Side-chain chemistry of a nanobody against Enterococcus TnpV

The site on the TnpV protein of Enterococcus poses a problem of mixed chemistry. Its helices expose methionine, isoleucine and leucine among charged and polar neighbors, so a binder has to cover greasy surface while accommodating groups that are costly to remove from water.

The target sequence is: MNSQSIQLSNQKKYDQPLQDYGVIAKEYLKEKYLIQYTTLLTEGTLMEYLHELQTEAINQEMLLEEEMLQERSYPKTENPLVIEAHLKVIQSLAREQVITDLQIQIDNL

The starting nanobody (VHH) is: QLQLVESGGGLVQAGGSMRLSCAASRNIYSMKVGWHRQAPGKQRELVAKILFEVTFYVDSVKGRFTISRDNTKNTVYLQMNSLKVEDTAVYYCAAESHKYSEEYWGQGTQVTVSS

In silico complex, binder last:
């Protein structure tokens, strides 16, 4: 059941609109590599490629956030504003790295 | 504003199962939602996260806990199986939107695993 559901979900995912990192990847590919963008579109593989990049980017973000949190442990305070600020810094740093890595991956296409 | 309400906590024997729910006051599909827990005298720690179809688990719960979502109910779940005494904690649901620099927390729900 879960394997069949995963397979059907992946097919439906490729038909669904891109989100966040997928949109960033699409615009970067189209802006910098129009020929490759058009080739993927014509071959019918563009959305599969972009959804794979989106999923990989989200996975990387979550891994980086946990790694950074281990290096920069929560502050020893119960002040929610301090805790929130700490998490926002980590989230921002992870996002910047993920976008950089995503663009490098597209550059090496 | 976003309100998050956790439910499903309580007392359970070791080896048992429990499902936590985090109900959101509006659509949270594009938000990263996580379960965190805090045992007495310990720092709060991440348990699991979900964004779209992508999930992440800390090593101590891999294979035992499953995070999932039902977007028609604006609800994220944490299915906890093979519970251990060390899983005893207050479990918090958190949702974040990086685009809008927003982070919201629920009030927490107590999970107590007895031996």

All structures and binding effects described here are inferred by computation, not observed in experiments. Residues are numbered sequentially along each chain, without an antibody numbering scheme.

The nanobody starts with all three binding loops (CDR1, CDR2 and CDR3) and part of its framework against the target. Every replacement is in the binder, and each mutant is made from and compared with the working design, the best one so far.

1. What follows from changing Tyr29 to Leu in CDR1 and Lys49 to Arg in CDR2? Prediction: the mutant ranks lower and is set aside. Tyr29 only grazes target Gln16, whereas Lys49 lies against target Met62 and forms a salt bridge with target Glu65. The mutant has no reliable pose. Arginine keeps the charge, but its broader tip may fit less well; the loss could also come from position 29.

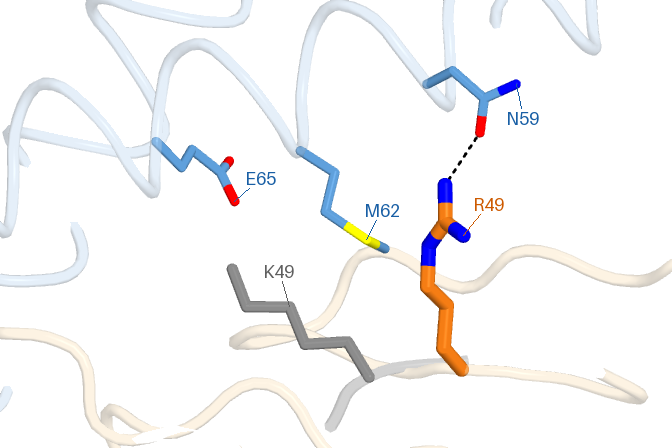
Lys49 to Arg, with the old side chain in gray, the new one in orange, and target Asn59, Met62 and Glu65 in blue. The close-ups each come from a single predicted structure, whose polar contacts are dashed; only those that persist from model to model count as bonds in the text.

2. How does Glu96 to Thr in CDR3 fare? Prediction: binding is computed to improve, and Thr96 enters the working design. Glu96 packs against target Gln91 and hydrogen-bonds to it, but also sits near the like charge of target Glu65. Threonine keeps both interactions without the charge, so relief of repulsion is the likely benefit. Elsewhere, binder His36 now meets target Tyr74, while binder Gln38 and Lys49 gain hydrogen bonds to the backbone of target Thr77 and Met62, respectively.

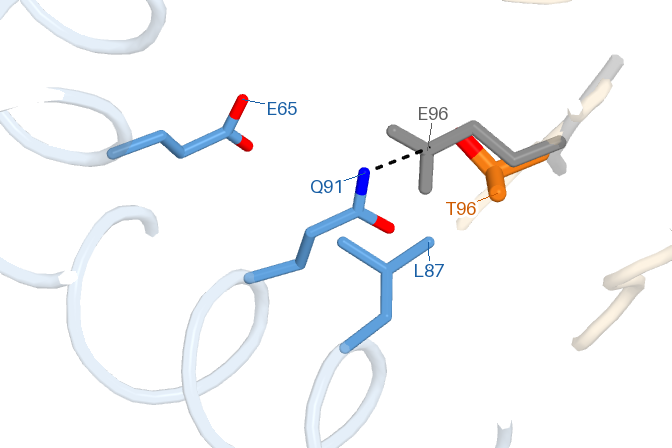
Glu96 to Thr, with target Glu65, Leu87 and Gln91.

3. What is the effect of Lys32 to Gln in CDR1 with Val54 to Phe in CDR2? Prediction: a large loss in computed binding. Lys32 forms salt bridges with target Glu61 and Glu65 and rests on target Met62, while Val54 fits against target Ile58, Asn59 and Met62. No convincing complex emerges for the mutant. Glutamine cannot supply the charge and phenylalanine may crowd the helix, but their effects cannot be separated.

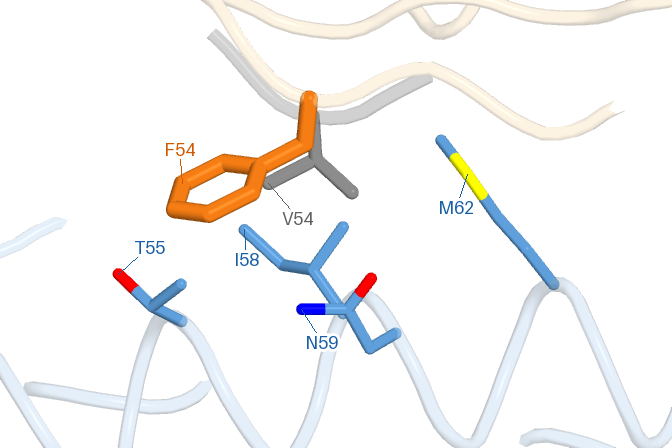
Val54 to Phe, laid onto the earlier design's pose, with target Thr55, Ile58, Asn59 and Met62.

4. What about Val54 to His, paired with Ala94 to Val at the base of CDR3? Prediction: this mutant ranks far lower. Its placement on the target is uncertain. Histidine puts a larger, polar ring where valine meets target Ile58, Asn59 and Met62, and Val94 adds bulk where alanine only brushes target Leu87. Either could disturb the fit.

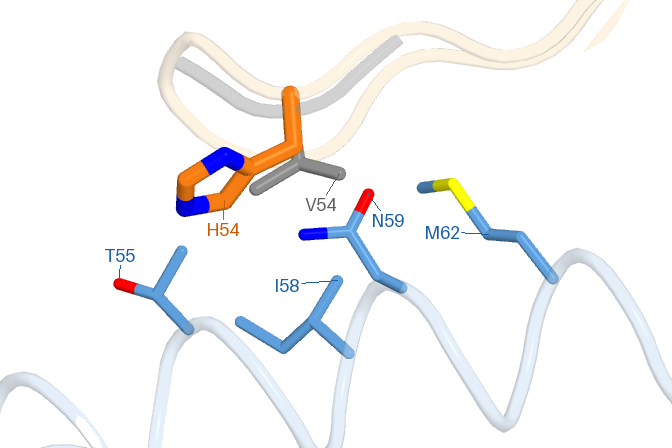
Val54 to His, superimposed on the earlier design's pose, with target Thr55, Ile58, Asn59 and Met62.

5. How do Ser30 to Asn in CDR1 and Phe52 to Tyr in CDR2 affect the design? Prediction: modelled binding is stronger, and both are carried forward. Tyrosine preserves the ring's packing against target Gln19 and Ile58 and adds a hydrogen bond to that glutamine. Ser30 has no lasting contact, and Asn30 just reaches target Gln19. The new hydrogen bond is a plausible explanation, although the gain belongs to the pair.

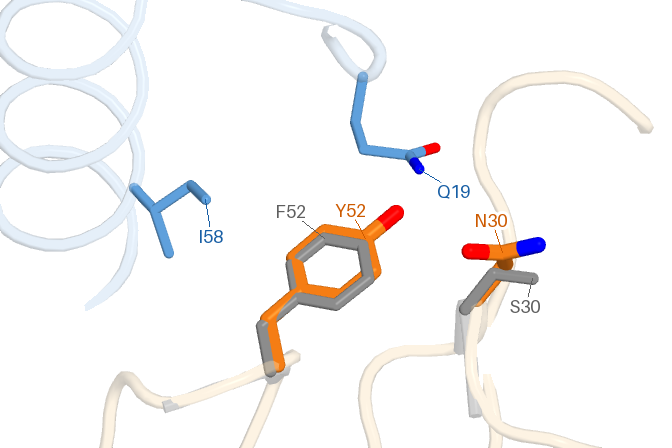
Phe52 to Tyr and Ser30 to Asn, with target Gln19 and Ile58.

6. What happens with Glu53 to Val in CDR2 and His98 to Phe in CDR3? Prediction: the pair is computed to be strongly unfavorable. In the working design, Glu53 hydrogen-bonds to target Thr55, and His98 both packs against target Arg95 and hydrogen-bonds to it. Neither new side chain can make such bonds, which may be why the mutant finds no dependable pose.

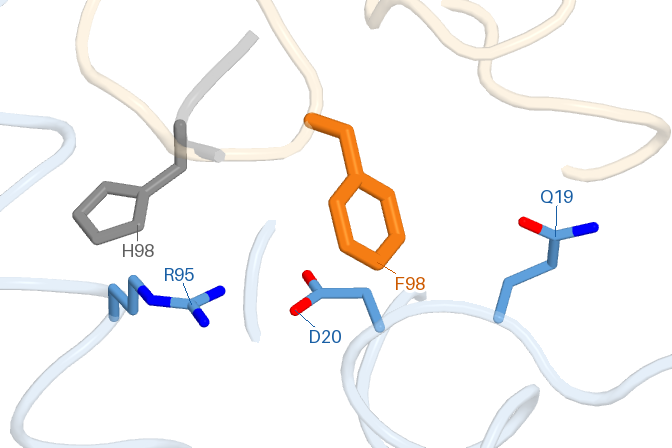
His98 to Phe, laid onto the earlier design's pose, with target Gln19, Asp20 and Arg95.

7. Where does Leu51 to Ile, alone in CDR2, rank? Prediction: it ranks far lower. Leu51 packs against target Ile58, and with its isomer the nanobody can no longer be placed with confidence. Size and hydrophobicity hardly change, so shape is the likely cause. Isoleucine branches next to the backbone, which may alter the loop or its fit to the helix.

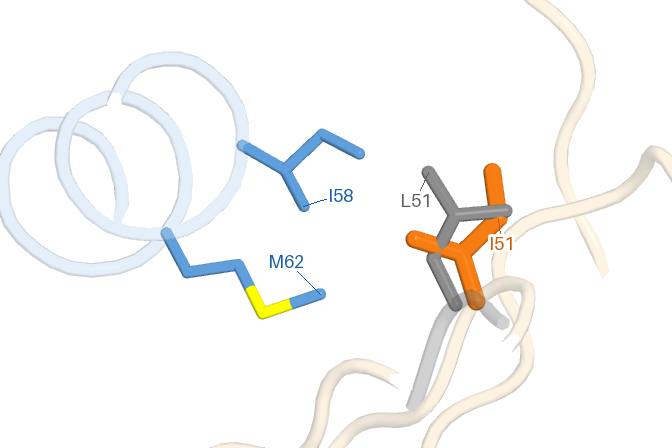
Leu51 to Ile, with target Ile58 and Met62.

8. What results from Phe56 to Tyr in CDR2 together with His98 to Phe? Prediction: expected binding is much weaker. Phe56 lies across target Met62, Leu63 and Glu66, where an added hydroxyl might be hard to accommodate. However, Phe98 also gives up histidine's hydrogen bond to target Arg95. With no trustworthy structure for the mutant and both replacements present, the effect of tyrosine itself remains open.

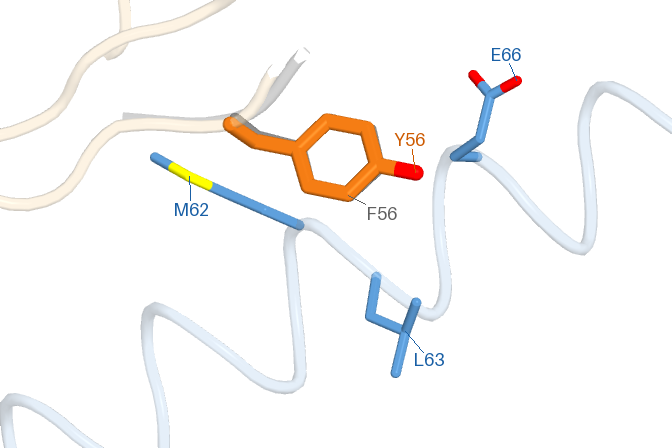
Phe56 to Tyr, with target Met62, Leu63 and Glu66.

9. What does Phe56 to Asn do by itself? Prediction: computed binding is greatly reduced. Asparagine still touches target Met62 but loses the ring's packing on target Leu63 and Glu66, suggesting that this patch needs a broad nonpolar face. In addition, binder Asp59 comes near the like charge of target Glu66, and binder Gln38 loses its hydrogen bond to the backbone of target Thr77.

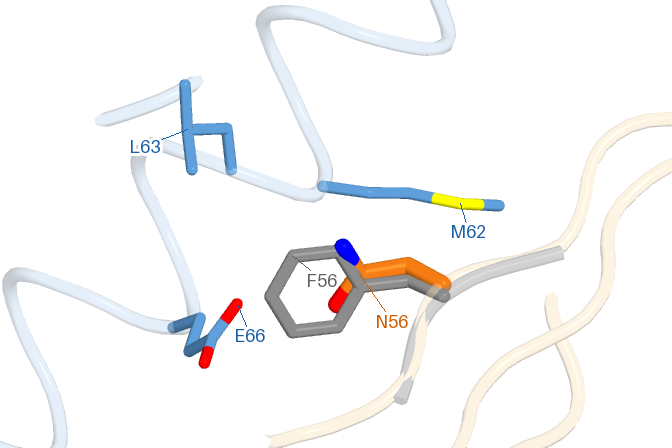
Phe56 to Asn, with target Met62, Leu63 and Glu66.

10. How does the design respond to Leu51 to Trp? Prediction: the replacement is computed to be highly unfavorable. No well-defined binding arrangement remains. The indole is probably too large for the space where leucine meets target Ile58. Taken with the isoleucine mutant, this suggests that hydrophobicity alone is not enough here.

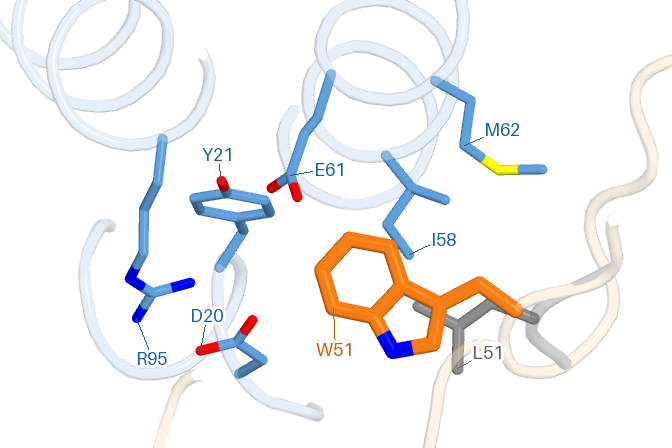
Leu51 to Trp, with target residues including Tyr21, Ile58, Glu61 and Met62.

11. What is expected of Ile50 to Asn in CDR2? Prediction: the mutant ranks lower. Both residues make only glancing contact with target Met62. Elsewhere, binder Glu53 gains packing on target Thr55, while binder Leu46 loses it on target Glu66. These contacts do not clearly explain the result; isoleucine may help support the nanobody's own structure.

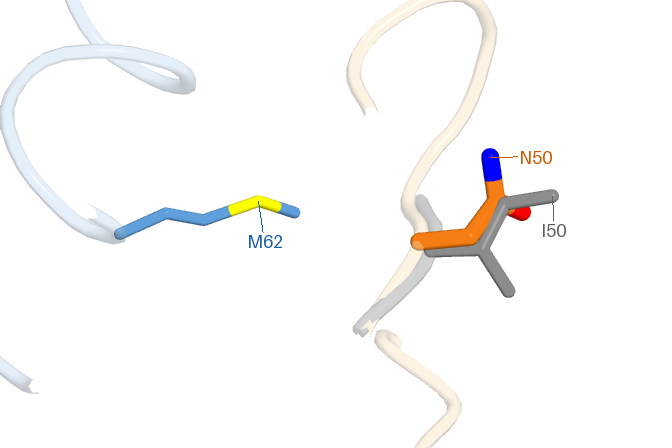
Ile50 to Asn, with target Met62.

12. How does Tyr52 to Val compare with the working design? Prediction: modelled binding is far weaker. Valine still packs against target Gln19 and Ile58, but the hydrogen bond to that glutamine is gone. Binder Lys32, Leu46 and Glu103 also lose packing on target Met62, Glu66 and Leu87, respectively, and a new hydrogen bond from binder Tyr29 to target Gln16 does not compensate. The aromatic side chain may help seat the wider interface.

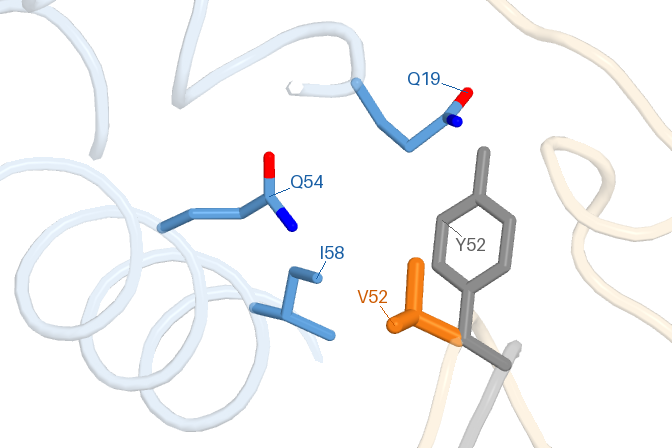
Tyr52 to Val, with target Gln19, Gln54 and Ile58.

13. What comes of combining Lys32 to His with Glu53 to Leu? Prediction: a large loss in expected binding. The mutant settles into no clear pose. Histidine is shorter than lysine and mostly neutral, making it a doubtful partner for target Glu61 and Glu65, while leucine's side chain cannot hydrogen-bond to target Thr55. Either or both may be responsible.

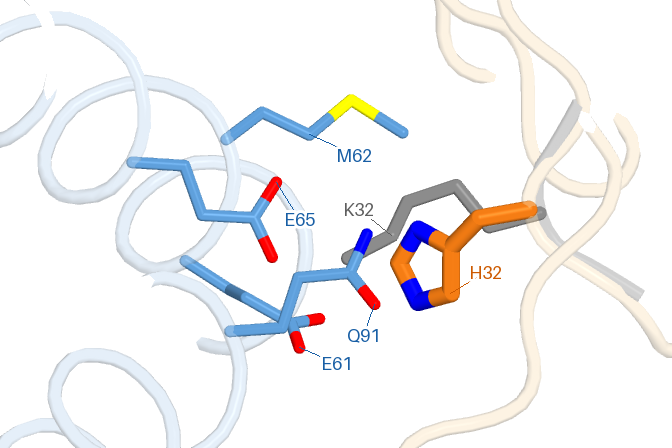
Lys32 to His, overlaid on the earlier design's pose, with target Glu61, Met62, Glu65 and Gln91.

14. How do Leu51 to Met and Thr55 to Trp, both in CDR2, fare? Prediction: computed binding is reduced. Methionine only skims target Ile58 and Met62, in place of leucine's packing on the former, and binder Leu46 loses contact with target Glu66. Binder position 55 stays at the margin of target Met62. Looser packing at position 51 is a reasonable inference, though tryptophan may contribute.

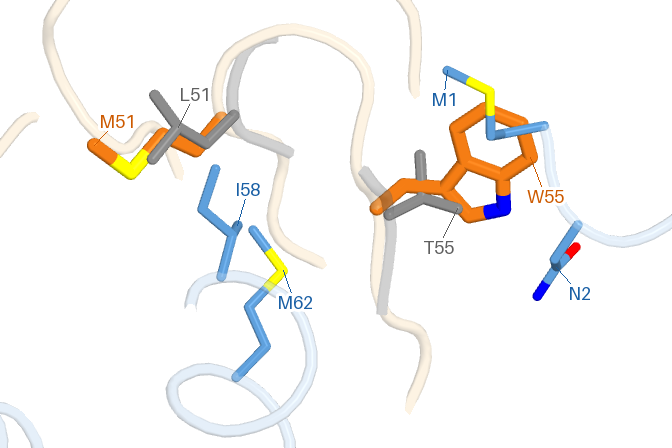
Leu51 to Met and Thr55 to Trp, with target Met1, Asn2, Ile58 and Met62.

15. What follows from Thr55 to Val in CDR2 with Ser101 to Asn in CDR3? Prediction: the mutant ranks higher, and both replacements join the working design. Valine, like threonine, only brushes target Met62. Ser101 has no persistent partner, and Asn101 lightly touches target Lys88. Such marginal contacts do not explain the gain, and neither replacement can be credited alone.

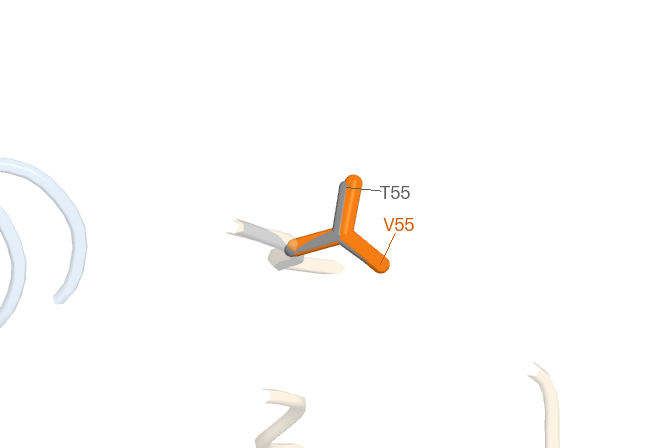
Thr55 to Val in the binder, with no target residue near enough to be drawn.

16. What is the effect of Tyr52 to Arg with Phe56 to His? Prediction: modelled binding is much weaker. The complex is too uncertain to assign new contacts. Arginine puts a flexible, charged chain where tyrosine meets target Gln19 and Ile58, and histidine offers a smaller, more polar ring to target Met62, Leu63 and Glu66. The result agrees with the sensitivity of each position to a single replacement.

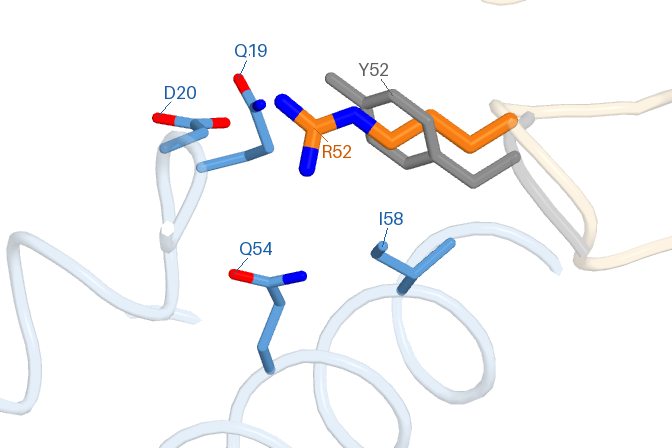
Tyr52 to Arg, laid onto the earlier design's pose, with target Gln19, Asp20, Gln54 and Ile58.

17. Where does Lys32 to Leu with His98 to Phe rank? Prediction: it ranks far lower. No credible pose is found. These nonpolar side chains can reproduce neither the salt bridges to target Glu61 and Glu65 nor the hydrogen bond to target Arg95. Lost polar pairing is a likely cause, but its share at each position is unresolved.

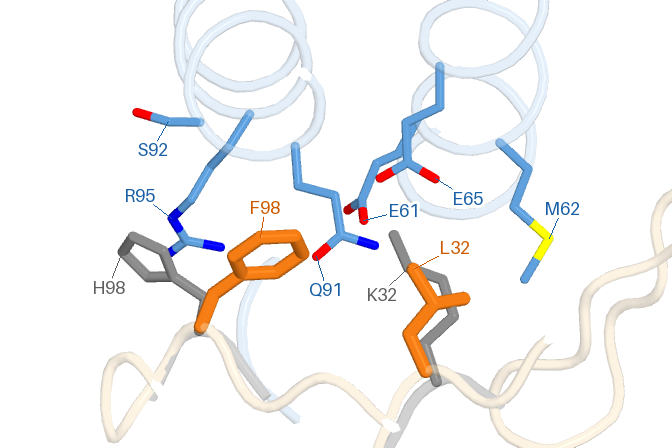
Lys32 to Leu and His98 to Phe, superimposed on the earlier design's pose, with target residues including Glu61, Glu65 and Arg95.

18. What does Thr96 to Ile do in CDR3? Prediction: the replacement is computed to be unfavorable. Isoleucine keeps the packing on target Gln91 and reaches target Leu87, but lacks the hydroxyl that bonds to the glutamine. Binder His98 also loses its hydrogen bond to target Arg95. These losses appear to outweigh the added packing, even though binder Lys32 now hydrogen-bonds to target Gln91 and binder Glu103 meets target Lys88.

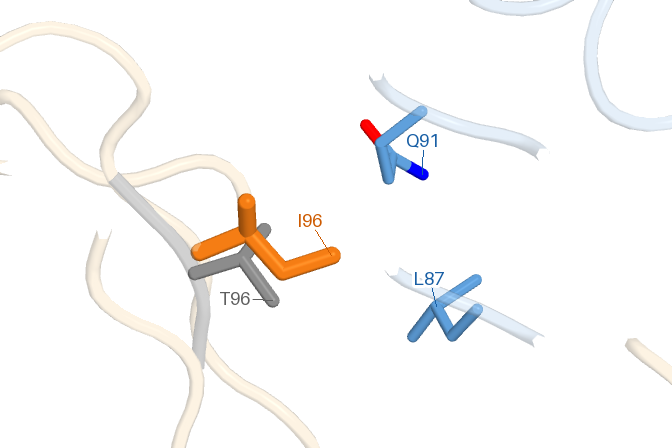
Thr96 to Ile, with target Leu87 and Gln91.

19. How do Lys99 to Arg and Glu103 to Asp, both in CDR3, affect the design? Prediction: a large loss in computed binding. Position 99 has no steady partner on the target with either residue. Glu103 lies against target Glu84 and Leu87, whereas the shorter aspartate meets target Lys88 instead, and binder Gln38 loses its bond to the backbone of target Thr77. Both charges are preserved, so reach at position 103 may matter, although an indirect effect of arginine cannot be excluded.

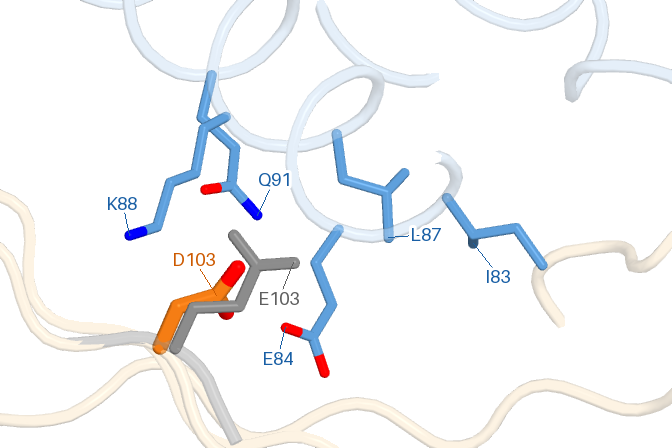
Glu103 to Asp, with target Ile83, Glu84, Leu87, Lys88 and Gln91.

The best design overall is mutant 15, which carries Ser30 to Asn, Phe52 to Tyr, Thr55 to Val, Glu96 to Thr and Ser101 to Asn. It ranks far higher than the start, and its interface is predicted with moderate confidence.

Its sequence is: QLQLVESGGGLVQAGGSMRLSCAASRNIYNMKVGWHRQAPGKQRELVAKILYEVVFYVDSVKGRFTISRDNTKNTVYLQMNSLKVEDTAVYYCAATSHKYNEEYWGQGTQVTVSS

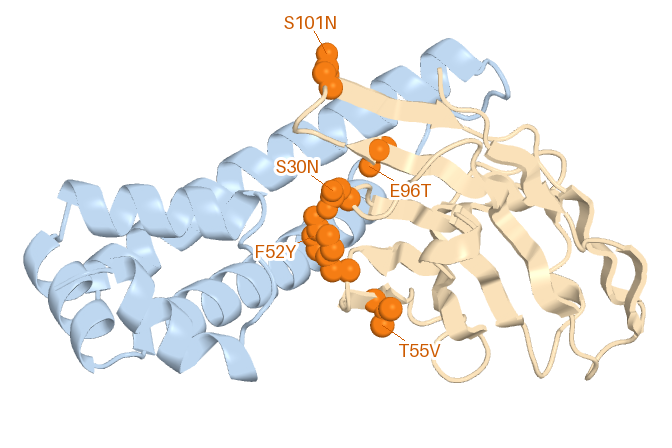
The whole final complex, with the target in pale blue, the binder in pale orange and the side chains that differ from the start as orange spheres.

Against this target, the predictions favor a closely fitted CDR2 surface along the helix bearing target Ile58, Met62 and Leu63. The clearest evidence, from single replacements, supports leucine at binder position 51, an aromatic ring at 52 and the broad nonpolar face of phenylalanine at 56. Tyr52 also offers a hydrogen bond to target Gln19, and Ile50 is preferred to asparagine despite little contact. In CDR3, position 96 does best with small, neutral threonine, which hydrogen-bonds to target Gln91.

Paired replacements give less direct support for a positive Lys32 facing target Glu61 and Glu65, Lys49 facing the latter, a compact Val54, hydrogen-bonding side chains at 53 and 98, and the length of glutamate at 103. The framework completes the modelled interface, though no mutant probes it: binder His36, Gln38, Gln43 and Arg44 meet the target loop from Tyr74 to Thr77, binder Leu46 lies on target Glu66, and binder Trp105 covers target Ile83 and Leu87.

The predictions disfavor a negative charge beside target Glu65, altered branching or extra bulk at position 51, small side chains at 52 or 56, and trading salt bridges or hydrogen bonds for hydrophobic surface.